Engineer: The target is an IrrE N-terminal-like domain-containing protein from Alphaproteobacteria: MFEPNWASPPGDTISRLAAAASVPIYELAARIGFEEDVFAGIMDGRVQICSEIAVALSSELGASSQFWTARYNQFVADKARISSSAPDQSLSTWGQTFPIRALRELGWLPKGSRGERLSDDVLRFFGCDSITNWNERYSSGIGQVAFRTSFAFESDEMATLAWLRVGEMQCENLSLARFSASNFKKRLPELKKLSALKRPELFFPKLQQACAENGVGLVSSKAPSGCRASGATWTNTKGNPIILLSFRYLSEDHFWFTFFHEAAHVVLHGTDHISVDGADPSPLGASVFEEEADAFAQNALVPSDLREEMLNGFPTRPFARKIARGAGVTPGIIVGQLQRAGVLQPQQLNDLKRRYKWEGSTTLPVLFQPRKYS

The starting design is a 64-residue minibinder: MKKYVKVTFKDKDGEKTEIFPVKDDDEAKSLNDNLFVILAKLGGDSVDIDWFGDDDLDEELENQ

Computed backbone of the complex, before any changes:
Amino acid sequence: MFEPNWASPPGDTISRLAAAASVPIYELAARIGFEEDVFAGIMDGRVQICSEIAVALSSELGASSQFWTARYNQFVADKARISSSAPDQSLSTWGQTFPIRALRELGWLPKGSRGERLSDDVLRFFGCDSITNWNERYSSGIGQVAFRTSFAFESDEMATLAWLRVGEMQCENLSLARFSASNFKKRLPELKKLSALKRPELFFPKLQQACAENGVGLVSSKAPSGCRASGATWTNTKGNPIILLSFRYLSEDHFWFTFFHEAAHVVLHGTDHISVDGADPSPLGASVFEEEADAFAQNALVPSDLREEMLNGFPTRPFARKIARGAGVTPGIIVGQLQRAGVLQPQQLNDLKRRYKWEGSTTLPVLFQPRKYS
Amino acid sequence: MKKYVKVTFKDKDGEKTEIFPVKDDDEAKSLNDNLFVILAKLGGDSVDIDWFGDDDLDEELENQ
């Protein structure tokens, strides 16, 4: 049986085409407009060649955008083949490559199993009938978003995949309308008004229903230890965008910013865009897409003329409340915006922010109500 | 014993599949690296490269 033990990254083709055109790689990177770290990730296959990257490569090097996505997909398929041949791919040891303690603490896996039985439990959790099936499903899809550099997954990457899988399972329980990016975008200004509701068990189901009416699956889940993601966006097999939120920072300002940041990917960056935000510092995190999503979230929460007033004013508690009334959000969200802009230090005015805590449920936190301070 | 590379290429004229024998892993890698460059310059819409041995040859020929 012939199974090559190498995977050729897209950079092998990019380098040869650039050389044939007498274009140095540093000049190519500059023309495409990505930072050097992002471009290096494209070359090494650590960064997915999504539609925007494929169009950029097509414009500079030729070939169709479909060719460039196929080139990346070939690398992913080769990498999956190599991974399925690794010694840690046996049924007796594979399950232990996952952060089993963290997953059991969340109730996602049964307790007490070992070896092959543990691997069967993990496969069942992922909805896979074999390790080969698991590699096929996660090496070419959601898993590529979470893991940009590895021929073998690290424990933190495995925690992130488990988190994404819980999001998939929750989405299967949703009734989603046909997706319309324009209708969803038009709905978003109304949705920030839900920030007035203090309790996640009140605002989140309403937000979820409004997203579902526009074909967007909104779900939430506590992230297991090792997963540092705050949000993720992908498109399911039915063509519906999915937004998964972790409540990682357990505060209203981070939750609402992250929601609108992920919503920006849905409305601006197409249904084939996949992101996992907050998992690692990534060269792609400084990309045009991330800058656009940040700008979208900022403007959705605080309109541009009011934002100018907010950034130029003296940031007292009464001022934050005034801006919040004008924007239709809570003062805690305004404090978060001022901290992001560097007008406030991270420790200033945090008493204005609503905070959350995990209590019993791993799907949705509760409002944190301290007994004896502030 | 024998090793093969199957290349499936699609452009405006349709889809075409060719099977190339290779003598070893190094030749397969060289062919892979060169084929992507050549097919990119020819303006194809997609390319897919598969690997197989003698055991699968008859099946792969049926699928052409």

Where do they meet?

Analyst: The binder's first helix and third strand face a site formed by the target's N-terminal loop, including F2, P4 and W6, and helices carrying R16, L17, F67, R71 and Q74. All structures and binding outcomes here are computational predictions, with no experimental measurement behind them.

Engineer: The first candidate combines F36I and S46L. The binder's helical F36 rests against target T13, F67, R71 and Q74, while S46, on the third strand, grazes target A70.

Analyst: It is predicted to bind far worse than the start. No reliable pose emerges, so the new contacts are unknown. Isoleucine may be unable to fill the ring's space, but either replacement could be responsible.

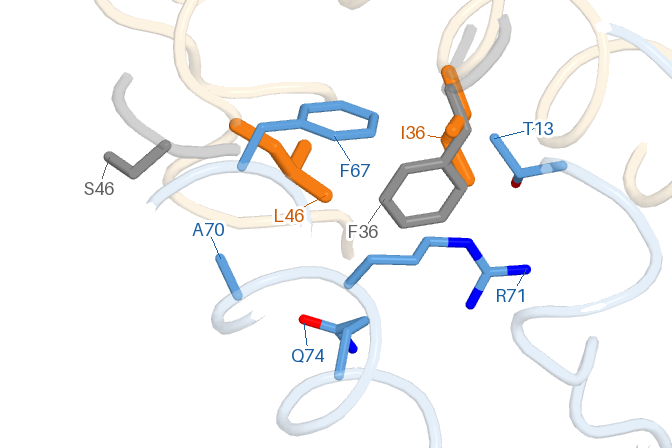
F36I and S46L near target T13, F67, A70, R71 and Q74, with old side chains gray, new ones orange and target residues blue. Throughout, dashed lines are the polar contacts of just the one model drawn; only those that persist from model to model count as bonds in the text.

Engineer: What about V37L, where the helical valine touches target R16?

Analyst: Computed binding hardly moves, so valine stays. Leucine reaches target L17 as well, but binder F36 loses contact with target T13, perhaps cancelling the gain.

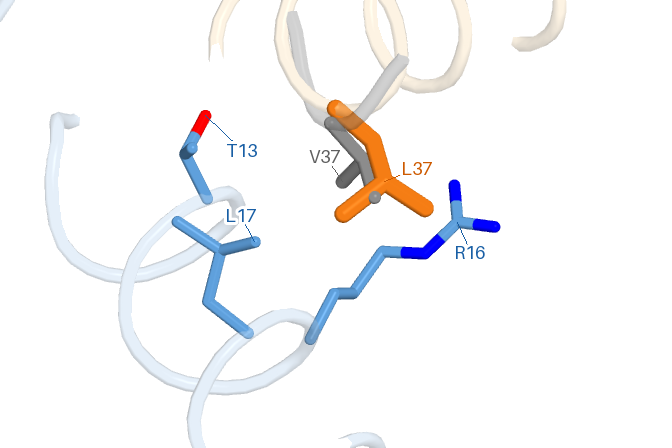
V37L beside target T13, R16 and L17.

Engineer: And F52L? That third-strand phenylalanine only brushes target F2.

Analyst: It is computed to be neutral and is not kept. Leucine makes the same glancing contact, suggesting that the ring adds little.

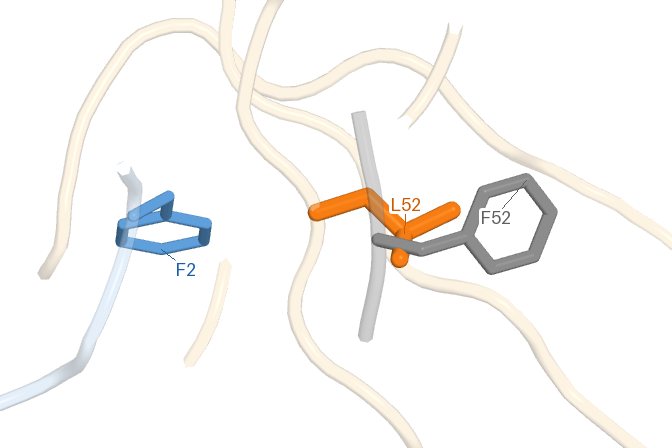
F52L next to target F2.

Engineer: On the same strand, D48 lightly touches target Q74. What does D48V do?

Analyst: Computed binding goes up, making this the best design so far. Valine's contact is just as slight, so contacts don't explain the gain. Its branched side chain may suit the strand better than aspartate does.

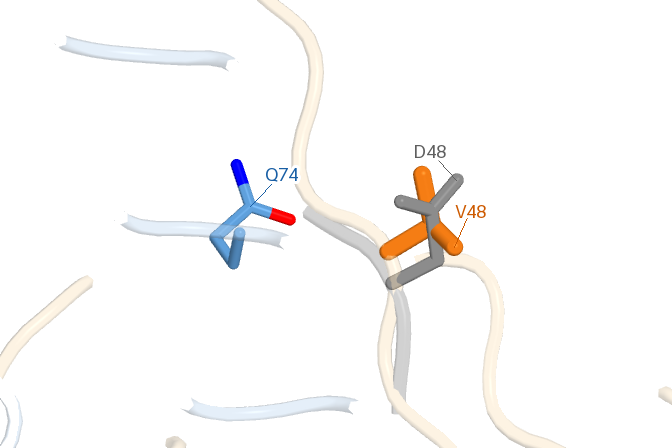
D48V near target Q74.

Engineer: Its neighbor V47 leans on target F67. How does V47Y fare?

Analyst: It is predicted to destabilize the complex and is dropped. Tyrosine hydrogen bonds to the backbone of target F67 and R71 and touches F67 and A70. However, binder F36 and D45 lose their respective packing and backbone bond with target F67, and binder A40 parts from target L17. The larger ring probably displaces its neighbors.

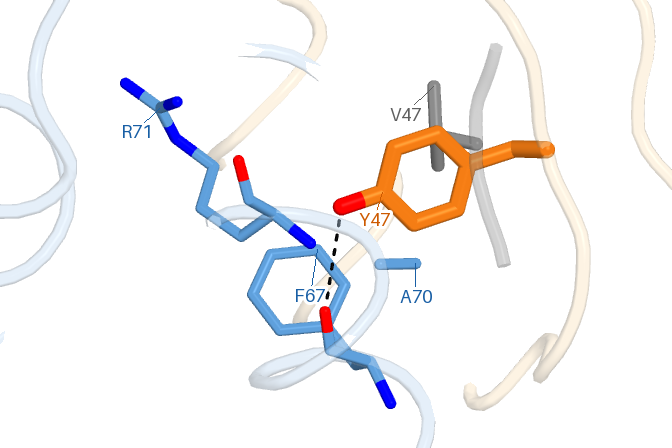
V47Y with target F67, A70 and R71.

Engineer: Suppose G44V is paired with F52L. The loop glycine's backbone hydrogen bonds to target S64, and F52 skims target F2.

Analyst: The pair is predicted to bind better, and both carry forward. Valine only grazes target S64 and F67, and leucine still skims F2. Elsewhere, binder K29 gains a salt bridge to target D12, and binder W51 a hydrogen bond to target D78. Since F52L alone is neutral, G44V is the likelier cause, possibly by shifting how the binder sits.

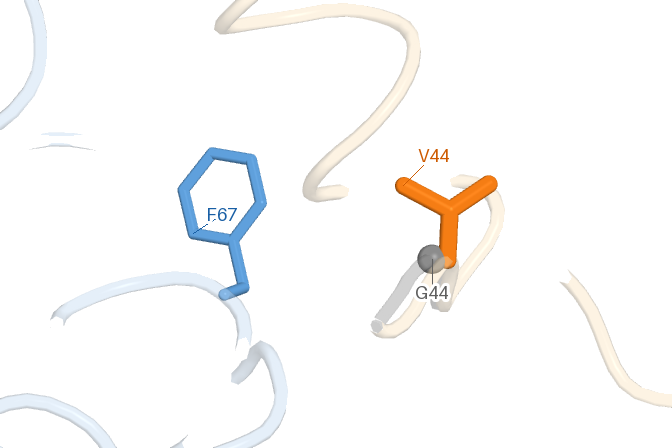
G44V beside target F67.

Engineer: What of Y4I with W51Y? First-strand Y4 brushes target F2. Third-strand W51 lies against target F2, P4, W6 and R81, besides bonding to D78.

Analyst: Predicted binding is level with the best design so far, so neither is adopted. Isoleucine still brushes F2, and tyrosine keeps the packing without the D78 bond. A new backbone bond from binder V44 to target S64, and contact between binder I49 and target Q74, may compensate.

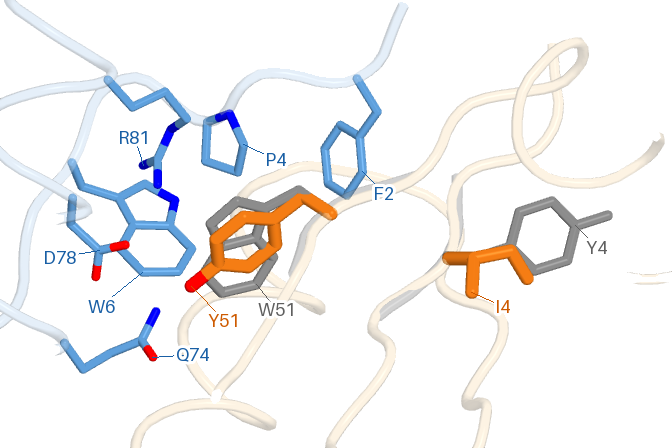
W51Y and Y4I among target F2, P4, W6, Q74, D78 and R81.

Engineer: Consider F36A with D45K. F36 still meets target T13, F67, R71 and Q74. Third-strand D45 hydrogen bonds to target S64 and pairs backbone to backbone with F67.

Analyst: Computed binding drops sharply, and the candidate is discarded. The binder cannot be placed with confidence. Alanine would plausibly leave a cavity, though the charge reversal could also contribute.

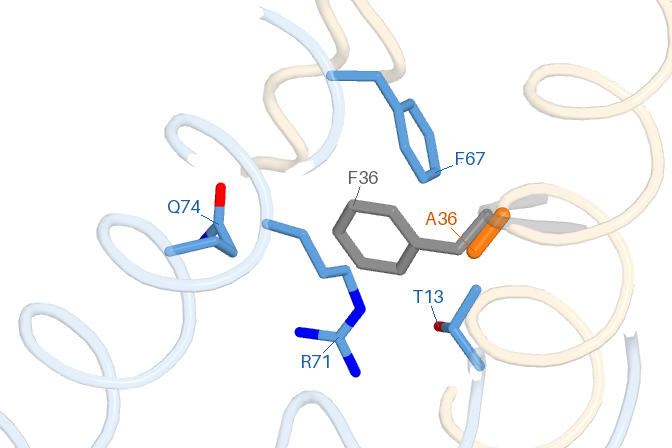
F36A with target T13, F67, R71 and Q74.

Engineer: How about A40G, in the helix, where alanine contacts target L17 and F67?

Analyst: It is predicted to bind about equally well, and alanine remains. Glycine makes only faint contact with target A63 and F67, so the methyl group seems dispensable.

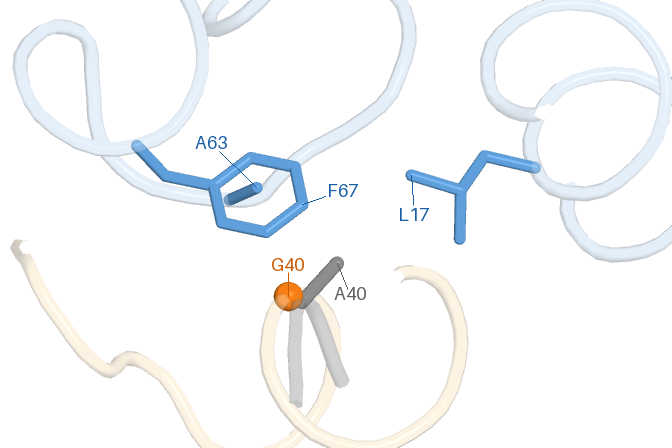
A40G near target L17, A63 and F67.

Engineer: And N32D with W51Y? Helical N32 sits against target W6, while W51 has its D78 bond and its contacts with target F2, P4, W6 and R81.

Analyst: Together they are computed to be neutral, and neither is retained. Aspartate scarcely reaches W6, while tyrosine again keeps the packing and loses the bond. Binder V44 gains a backbone bond to target S64 as binder D45 loses its own to target F67, perhaps an even trade.

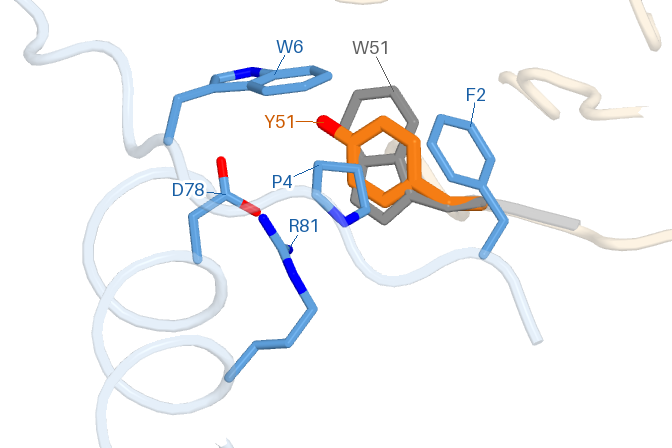
W51Y near target F2, P4, W6, D78 and R81, with the old binder overlaid on the new pose.

Engineer: What if W51Y, starting from those same contacts, comes with D45L, replacing the aspartate bonded to target S64 and F67?

Analyst: That is predicted to stabilize the complex and becomes the best design so far. Leucine lightly touches target S64, Q66 and F67, tyrosine preserves the packing, and binder V44 bonds to S64 through its backbone. The other W51Y pairs are neutral, which points toward D45L, though neither replacement appears alone. Shedding a charge at the interface may help.

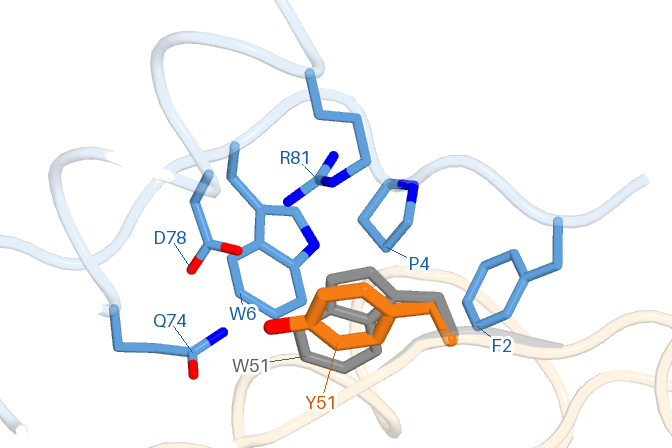
W51Y amid target F2, P4, W6, Q74, D78 and R81.

Engineer: Take D33S with F36T, both in the helix. D33 hydrogen bonds to target S8 near the like-charged D12, and F36 now touches target F67, R71 and Q74.

Analyst: This is computed to be strongly unfavorable and is set aside. Serine bonds to target R16, and threonine retains only F67. Binder V22 also loses target F2, and binder D25 and N32 lose target W6. Losing the ring is the suspected cause, as the other steep declines share it, but it is never isolated.

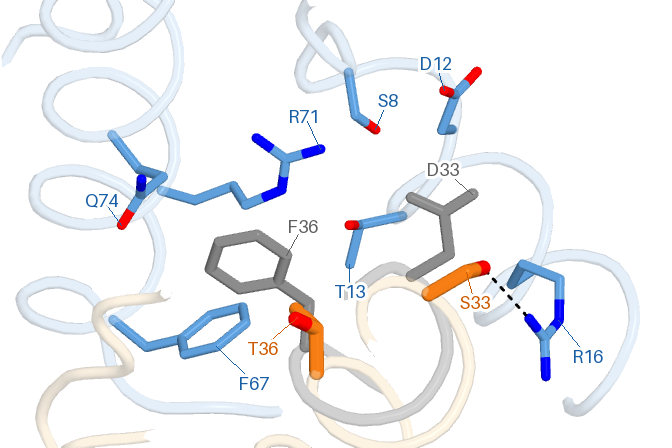
F36T and D33S with target S8, D12, R16, F67, R71 and Q74.

Engineer: What does Y51K do to the tyrosine's contacts with target F2, P4, W6 and R81?

Analyst: Computed binding is essentially unchanged, so tyrosine stays. Lysine still lies along F2, P4 and W6 and adds a salt bridge to target D78. Repulsion from R81 and lost contacts at binder V22 and D25 may offset that.

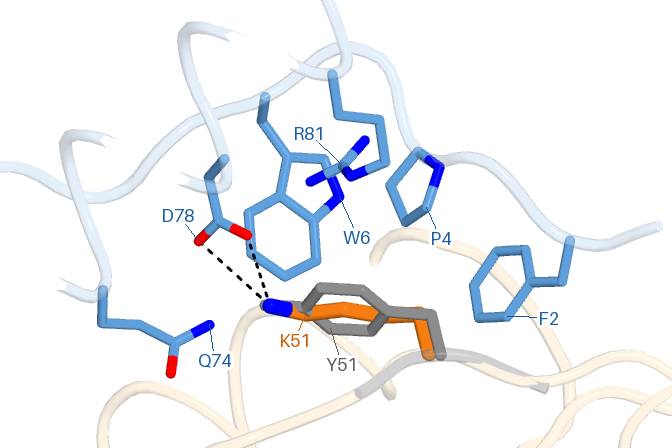
Y51K beside target F2, P4, W6, D78 and R81.

Engineer: And F36W with G53M? F36 contacts target F67, R71 and Q74, and the loop glycine just reaches target F2.

Analyst: The candidate is predicted to bind no better or worse, and is not kept. Tryptophan adds target T13 and A70, and methionine meets target M1 and F2. Binder D25 and I49 gain contacts while K41 and V47 lose theirs, so the added bulk may simply redistribute the packing.

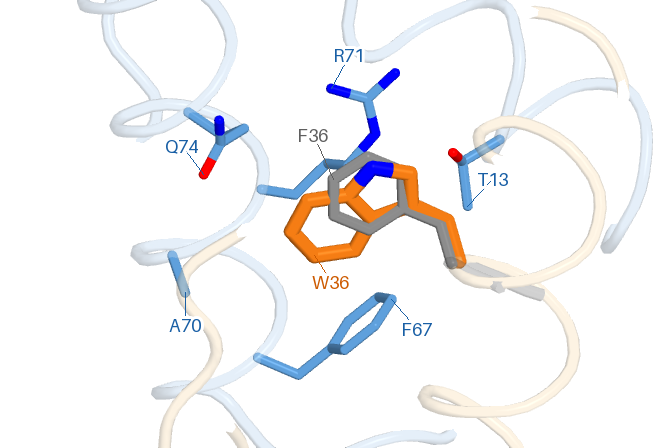
F36W among target T13, F67, A70, R71 and Q74.

Engineer: Which design comes out best overall?

Analyst: The one carrying G44V, D45L, D48V, W51Y and F52L, which has a confidently modelled interface and is predicted to bind far better than the start: MKKYVKVTFKDKDGEKTEIFPVKDDDEAKSLNDNLFVILAKLGVLSVVIDYLGDDDLDEELENQ

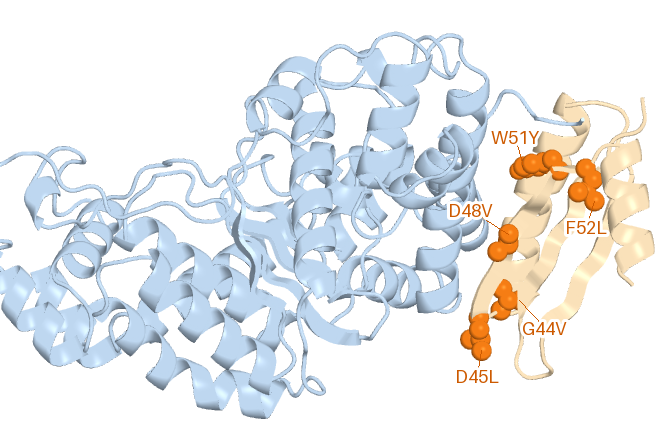
The final complex, with the target pale blue, the binder pale orange and side chains that differ from the start as orange spheres.

Engineer: So what does this target want from a binder?

Analyst: The predictions favor a large aromatic at binder position 36, against target F67, R71 and Q74. Position 51 covers target F2, P4 and W6, with either a ring or lysine's long chain. They also favor valine at binder 48 and, less certainly, nonpolar residues at 44 and 45. Positions 37, 40 and 52 tolerate modest changes. They argue against shrinking residue 36 or crowding target F67 with tyrosine at binder 47, and extra contacts alone do not ensure better computed binding.